Client: How does a binder cover exposed hydrocarbon and glycine backbone while also satisfying the charged groups beside them? That is the problem at this site on the NIF system FeS cluster assembly NifU N-terminal domain-containing protein from Candidatus Pelagibacterales.

The target is: MNTLLLKHVGALKNYGTLKSFTHKCIYKNHTCGDKVTIYLKISKKIIEKISYKTESCLICQASCSIFSDCVKNKNLNTTINYTKLFINSIFKEKINLSGKWKKYNFLLKKNYFNRKGCILVPFNALIKLQ

The starting minibinder, 77 residues long, is: NRKIRRLGKRLLRLFKILEKLGKLQEKLAAKFFKVYKDLGFEIEEAEKEGKADKEVREIKKLSQKLHRDFMAKFANQ

Backbone model:
């Protein structure tokens, strides 16, 4: 099993419930059965706190971990727009990732093409806020 | 040739069993990491509340050891 994948899967950062959440997003991929619940504390249009729980494959678990780190302390609307762009572009066009989003680069390789649904689970959860 | 056909069928059968075992390993690894993270969250909450007794501290050490051993045995170098 890929070491970088498993390091993201095993990251405890941002995992769990969040007592102070203001928003909760739920998404289930009906094809593979992967499910995420994302807890957000949003104040002044900023994602101040984020946590997640998931019942999912290794790919989805890694994506949820990376996603939570990428969106923490970011503007909500800007982040939603970026997640929509990512959903529409993944494996169709080259995506020039910046900052923490570069952590997704290893998941964008050809061998993960058939796992697109797993990767997008946290993205699809966040866009439900609109 | 009967011998070649027989050996070819055995090779295919063994390969399919190996594929099924690999898929099962990935599924169990996903469950292992879910439990590992659920446990890590509960331990962190107990520590925040001052409820991390000796048993909790021992389970924390076991969890960390099992995680290290998992990575050593199953992660690609």
């Amino acid at each position: 099993m890929n070491t970088l994948l498993l390091k993201h899967v095993g990251a405890l950062k941002n995992y769990g419930t969040l007592k102070s959440f203001t928003h909760k997003c739920i998404y289930k991929n009906h094809t593979c059965g992967d499910k995420v619940t994302i807890y957000l504390k949003i104040s002044k249009k900023i994602i101040e706190k984020i946590s997640y729980k998931t019942e999912s494959c290794l790919i989805c678990q890694a994506s949820c971990s990376i996603f939570s780190d990428c969106v923490k302390n970011k503007n909500l609307n800007t982040t939603i727009n970026y997640t929509k762009l990512f959903i529409n572009s993944i494996f169709k066009e080259k995506i020039n990732l910046s900052g923490k989003w570069k952590k997704y680069n290893f998941l964008l390789k050809k061998n993960y093409f058939n796992r697109k649904g797993c990767i997008l689970v946290p993205f699809n959860a966040l866009i439900k806020l609109q | 040739n009967r011998k070649i056909r027989r050996l070819g069928k055995r090779l295919l059968r063994l390969f399919k069993i190996l594929e099924k075992l690999g898929k099962l390993q990935e599924k169990l690894a996903a469950k292992f990491f879910k439990v590992y993270k659920d446990l890590g969250f509960e331990i962190e909450e107990a520590e925040k509340e001052g409820k991390a007794d000796k048993e909790v501290r021992e389970i924390k050490k076991l969890s960390q050891k099992l995680h290290r051993d998992f990575m050593a045995k199953f992660a690609n170098q």

Consultant: Every structure and outcome here is computed, and none is measured. Each step changes the binder and is compared with the incumbent, the best design so far.

Client: What does p.Leu24Arg + p.Gln64Glu do?

Consultant: Predicted affinity is about the same, so the starting design stays. Neither loop position 24 nor position 64 in helix 3 holds a lasting contact with the target, before or after.

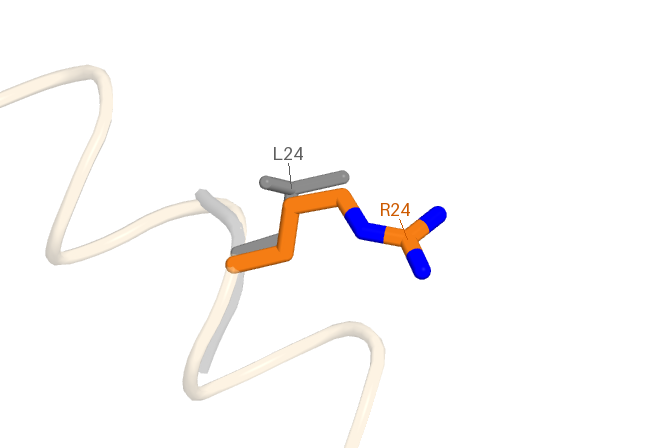
The p.Leu24Arg change, with the old side chain gray and the new orange; target residues, blue in close-ups, are too distant to appear. Here and below, any dashes link polar atoms that lie close in one sampled model; the text goes by what most predictions agree on, which may be fewer bonds.

Client: And p.Phe33His + p.Tyr36Met, in helix 2?

Consultant: That pair is expected to reduce affinity greatly. Phe33 covers target Leu6, Val9 and Gly10, whereas histidine reaches only Val9. Met36 keeps tyrosine's contact with target Gly10 but loses Leu12. Large rings probably suit this patch because glycine leaves room to lie against the backbone.

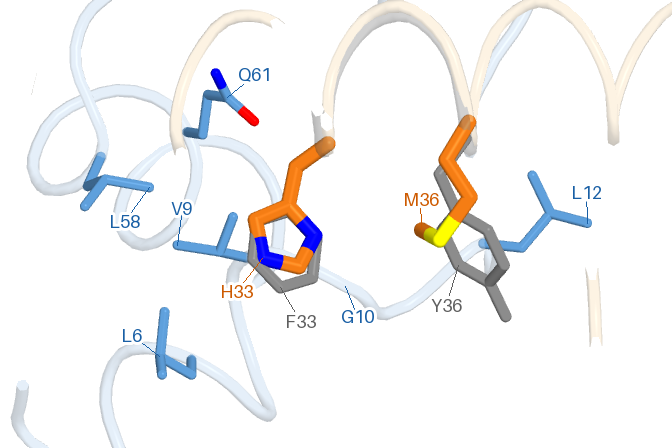
The p.Phe33His + p.Tyr36Met changes beside target Leu6, Val9, Gly10 and Leu12.

Client: What about p.Lys37Leu + p.Ala75Thr?

Consultant: It is predicted to bind worse. Lys37, in helix 2, rests against target Leu12 and Tyr15 while hydrogen bonding to Gln61 and the Val9 backbone. Leucine keeps the nonpolar contacts but cannot form those bonds. Loop residue Thr75 adds target Leu6, apparently without compensating.

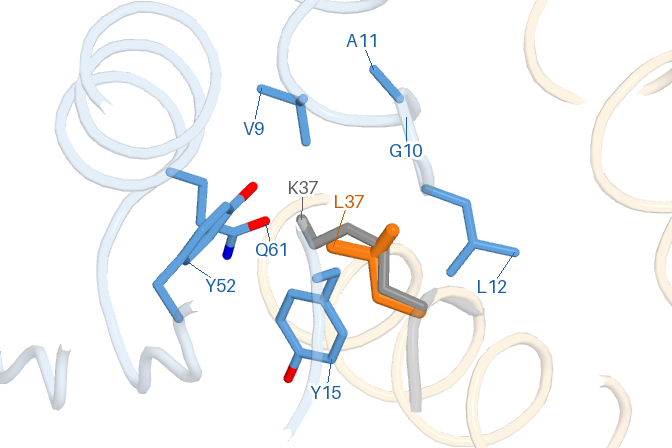
The p.Lys37Leu change among target Val9, Leu12, Tyr15 and Gln61.

Client: How does p.Lys37Ser + p.Phe41Thr fare?

Consultant: Predicted affinity is far lower, and the binder cannot be placed reliably. The shorter side chains presumably sacrifice both lysine's reach and Phe41's coverage of target Tyr15, Gly16 and Thr17.

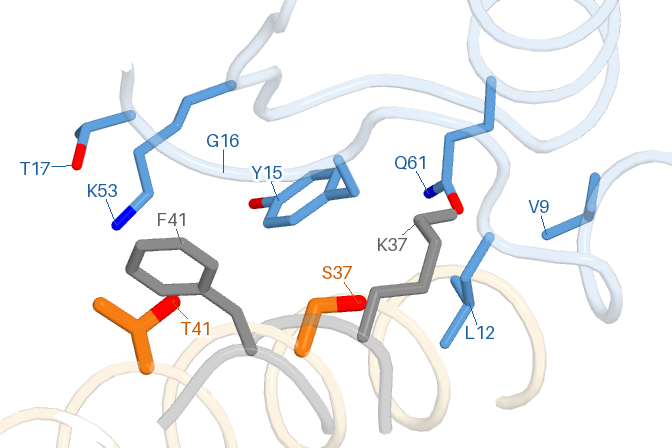
The p.Lys37Ser + p.Phe41Thr changes with target Tyr15, Gly16, Thr17 and Gln61.

Client: And p.Asp38Asn + p.Phe74Leu?

Consultant: This is predicted to bind much worse, with no trustworthy arrangement to inspect. Asp38 hydrogen bonds to target Tyr15 and forms a salt bridge with Lys53, which neutral asparagine cannot do. Phe74, in helix 3, lies against target Met1. Either change could be responsible.

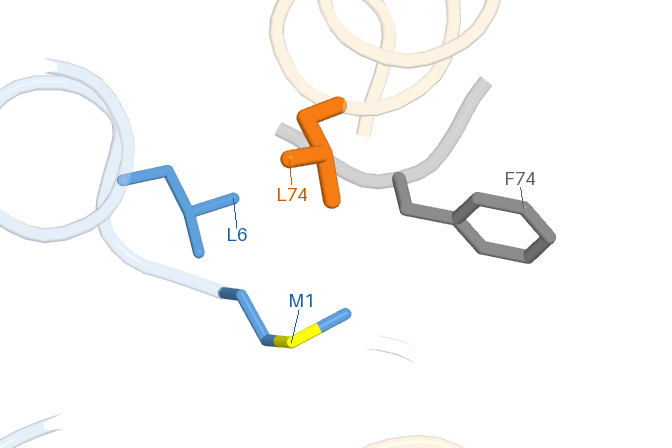
The p.Phe74Leu change near target Met1 and Leu6, with the variant laid onto the incumbent's pose.

Client: What comes of p.Glu26Asp + p.Asp38Glu?

Consultant: Predicted affinity is lower. Position 26 only grazes the target either way. Glu38 still touches target Tyr15, but loses the hydrogen bond to it and the bridge to Lys53, suggesting that length matters as well as charge.

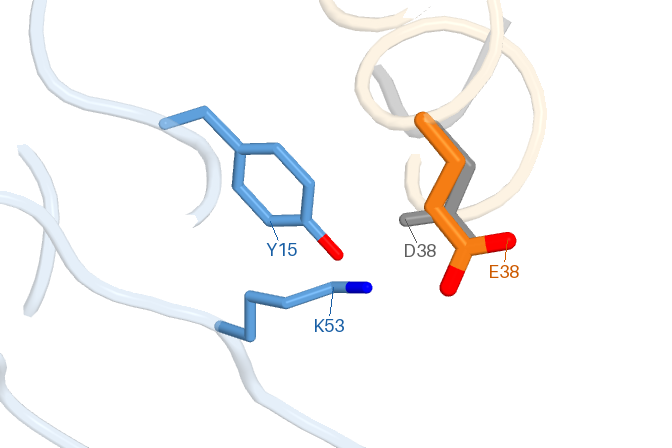
The p.Asp38Glu change beside target Tyr15 and Lys53.

Client: What about p.Phe33Tyr + p.Lys37Gln?

Consultant: Together they are expected to reduce affinity. Tyr33 preserves the ring's contacts and adds target Leu58. Gln37 still bonds to target Gln61, but no longer to the Val9 backbone. That loss may matter, though the new hydroxyl might also be unwelcome among nonpolar neighbours.

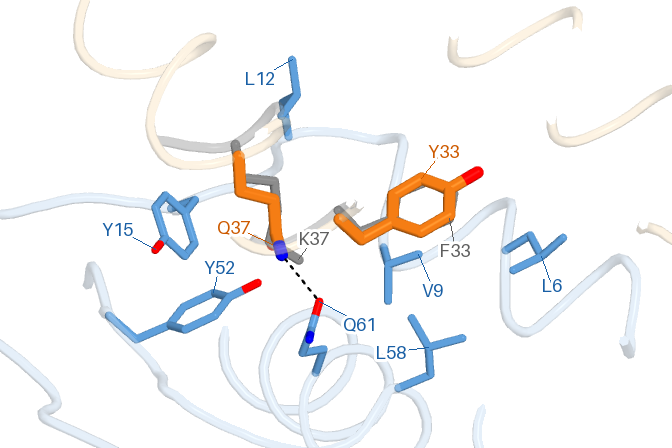
The p.Phe33Tyr + p.Lys37Gln changes among target Leu6, Val9, Leu58 and Gln61.

Client: And p.Phe33His + p.His67Leu?

Consultant: Predicted affinity falls steeply. His33 again gives up target Leu6 and Gly10, while Leu67, in helix 3, loses a faint contact with Gly10. The repeated pattern points to the smaller, more polar ring at 33, although neither step isolates it.

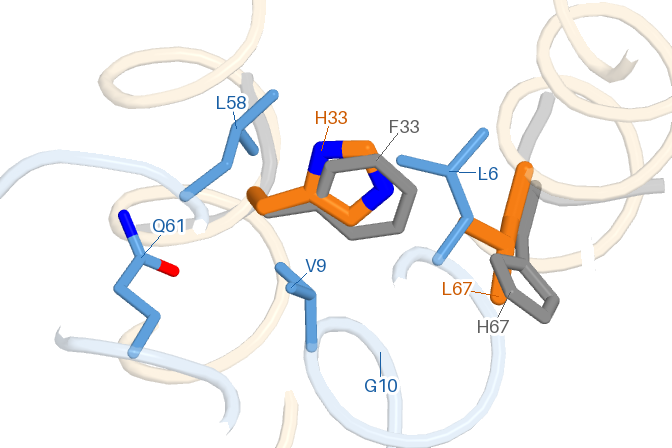
The p.Phe33His + p.His67Leu changes near target Leu6, Val9 and Gly10.

Client: How does p.Ala29Val + p.Lys37Met fare?

Consultant: It is predicted to bind better and becomes the incumbent. Val29, in helix 2, keeps target Leu58 but loses Met1. Met37 lies against target Leu12, Tyr15 and Gln61 without lysine's hydrogen bonds. Elsewhere, binder Leu24 meets target Met1 as other contacts there disappear, and binder Glu26 bridges to target Arg115. A snugger nonpolar fit is plausible, but neither change earns the credit alone.

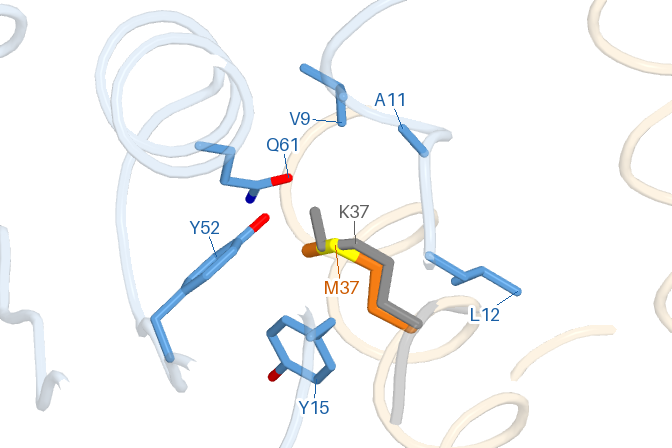
The p.Lys37Met change among target Val9, Leu12, Tyr15 and Gln61.

Client: What does p.Val29Leu + p.Phe41Leu do?

Consultant: It is expected to reduce affinity sharply. Leu29 still touches target Leu58. Leu41 keeps target Gly16 but trades Tyr15 and Thr17 for Lys53, whose bridge to binder Asp38 disappears. A flat ring probably spans this target loop better than a branched chain.

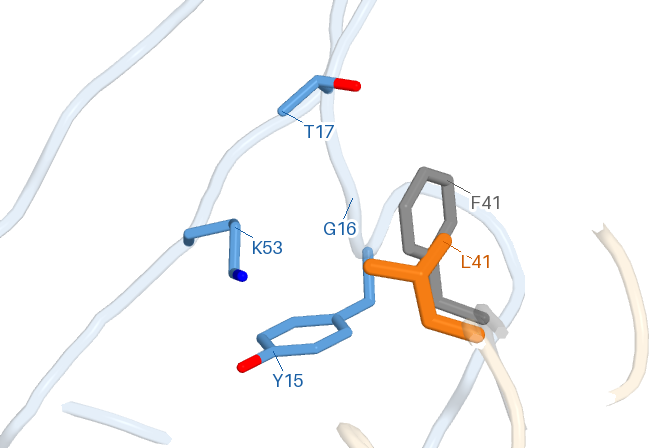
The p.Phe41Leu change beside target Tyr15, Gly16, Thr17 and Lys53.

Client: And p.Met37Lys + p.Gly40Ala?

Consultant: Predicted affinity is higher, so the incumbent now carries Val29, Lys37 and Ala40. Lysine recovers its bonds to target Gln61 and the Val9 backbone. Alanine's methyl settles against target Leu12, which glycine hardly reaches, and may also steady helix 2. Since the changes come together, this does not rank lysine against methionine.

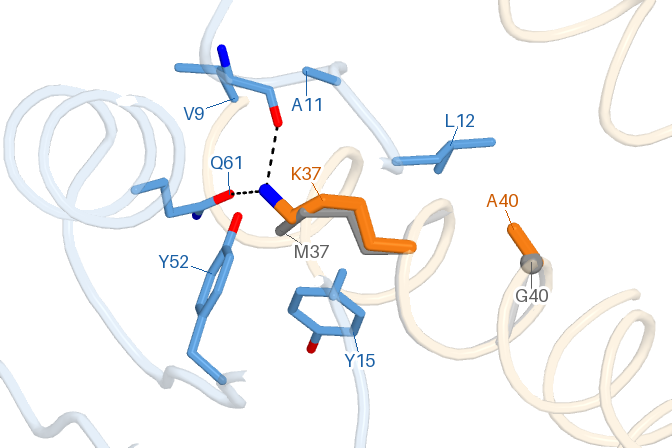
The p.Met37Lys + p.Gly40Ala changes with target Val9, Leu12, Tyr15 and Gln61.

Client: What about p.Lys34Arg + p.Tyr36Glu?

Consultant: That design is predicted to bind far worse. Arg34 keeps lysine's salt bridge to target Glu55 and adds hydrogen bonds to Gln61 and the Thr54 backbone. However, Glu36 abandons target Gly10 and Leu12, and binder Phe33 loses target Leu6. The added polar bonds seem unable to repay the lost nonpolar cover.

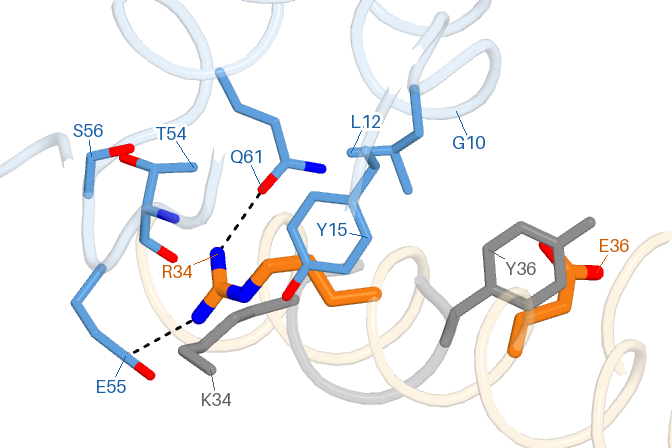
The p.Lys34Arg + p.Tyr36Glu changes among target Gly10, Leu12, Thr54, Glu55 and Gln61.

Client: What comes of p.Ala40Gly + p.Phe70Ile?

Consultant: Predicted affinity is lower. Removing the methyl loosens contact with target Leu12, and Ile70, in helix 3, loses phenylalanine's light brush with target Leu6. This supports a role for Ala40 without isolating it.

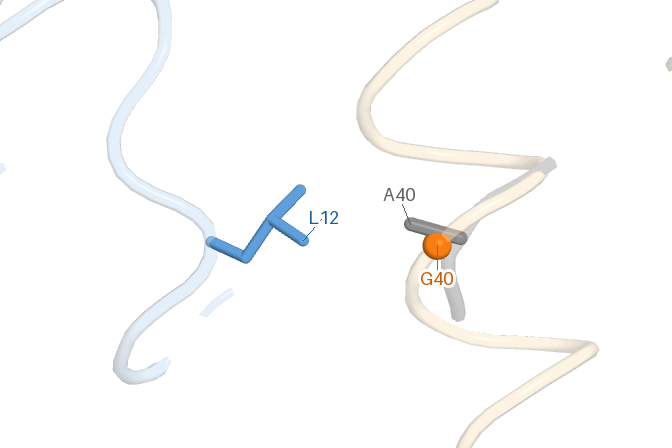
The p.Ala40Gly change beside target Leu12.

Client: And p.Phe33Leu + p.Ala75Ile?

Consultant: The pair is expected to reduce affinity. Leu33 retains only target Val9, and binder Tyr36 slips off target Gly10. Ile75 reaches target Thr3 and Leu6, but binder Met71 loses the latter. Hydrophobicity alone seems insufficient at 33.

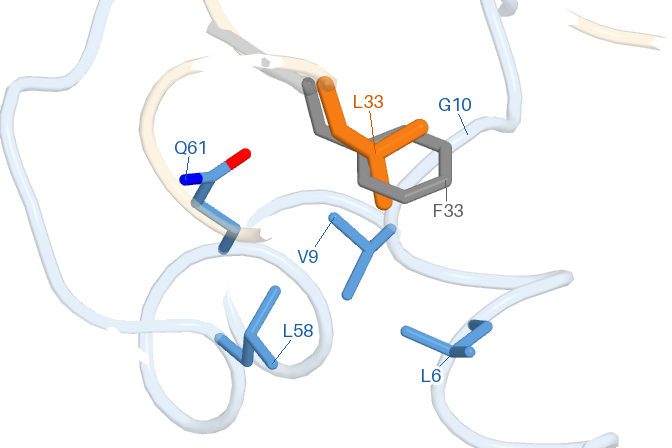
The p.Phe33Leu change near target Leu6, Val9 and Gly10.

Client: How does p.Val29Phe + p.Tyr36Ser fare?

Consultant: Predicted affinity is much lower. Phe29 touches target Met1 and Leu58, as valine does in this incumbent, while binder Leu24 loses Met1. Ser36 leaves target Gly10 and Leu12. The missing ring is a likely cause, though crowding at 29 may contribute.

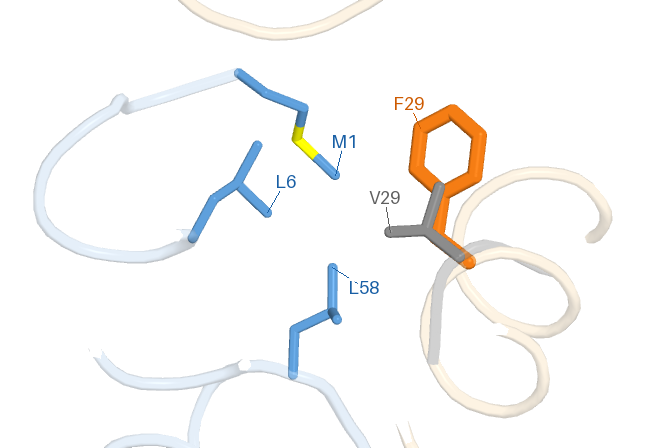
The p.Val29Phe change among target Met1, Leu6 and Leu58.

Client: What does p.Glu26Ser + p.Glu45Asp do?

Consultant: Predicted affinity is essentially unchanged, and the incumbent stays. Ser26 loses the salt bridge to target Arg115 and most contact with Leu58, while Asp45 loses the bridge to target Lys19. These ion pairs may add little because water competes for them.

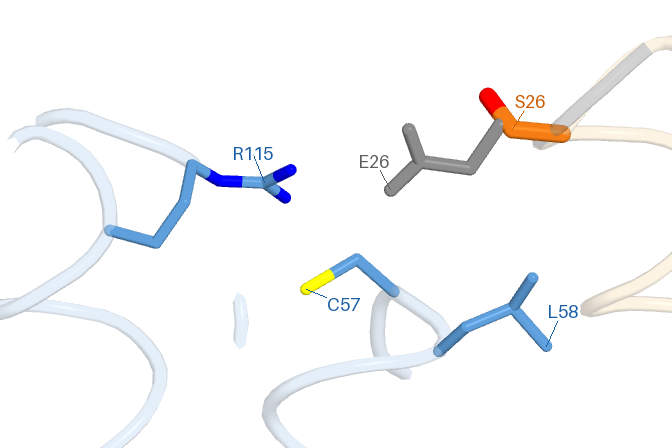
The p.Glu26Ser change beside target Cys57, Leu58 and Arg115.

Client: Which design is best overall?

Consultant: The one carrying p.Ala29Val + p.Gly40Ala, which is predicted to bind far better than the start. Its sequence is: NRKIRRLGKRLLRLFKILEKLGKLQEKLVAKFFKVYKDLAFEIEEAEKEGKADKEVREIKKLSQKLHRDFMAKFANQ

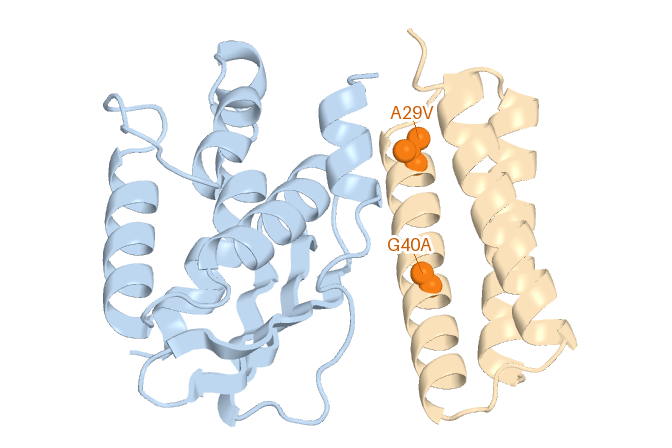
The whole final complex, with the target pale blue, the binder pale orange and the p.Ala29Val + p.Gly40Ala side chains as orange spheres.

Client: So what does this target want from a binder?

Consultant: The predictions favor an interface carried by helix 2, though paired changes make each position's role an inference. They favor aromatic rings over the glycine-containing surfaces: Phe33 on target Leu6, Val9 and Gly10, Tyr36 on target Gly10 and Leu12, and Phe41 along target Tyr15 to Thr17. Modest nonpolar groups complete the fit, with Val29 against target Met1 and Leu58, and Ala40 against target Leu12.

They also favor a short acid at binder position 38, facing target Tyr15 and Lys53, and a long, flexible chain at 37. Lysine there bonds to target Val9 and Gln61, although methionine appears workable too. Binder Lys34 pairs with target Glu55, while the salt bridges from binder positions 26 and 45 look dispensable.

The predictions argue against replacing the rings with smaller or more polar groups, shortening residue 37, or altering the length or charge of Asp38. Extra contacts elsewhere are not expected to make up for those losses.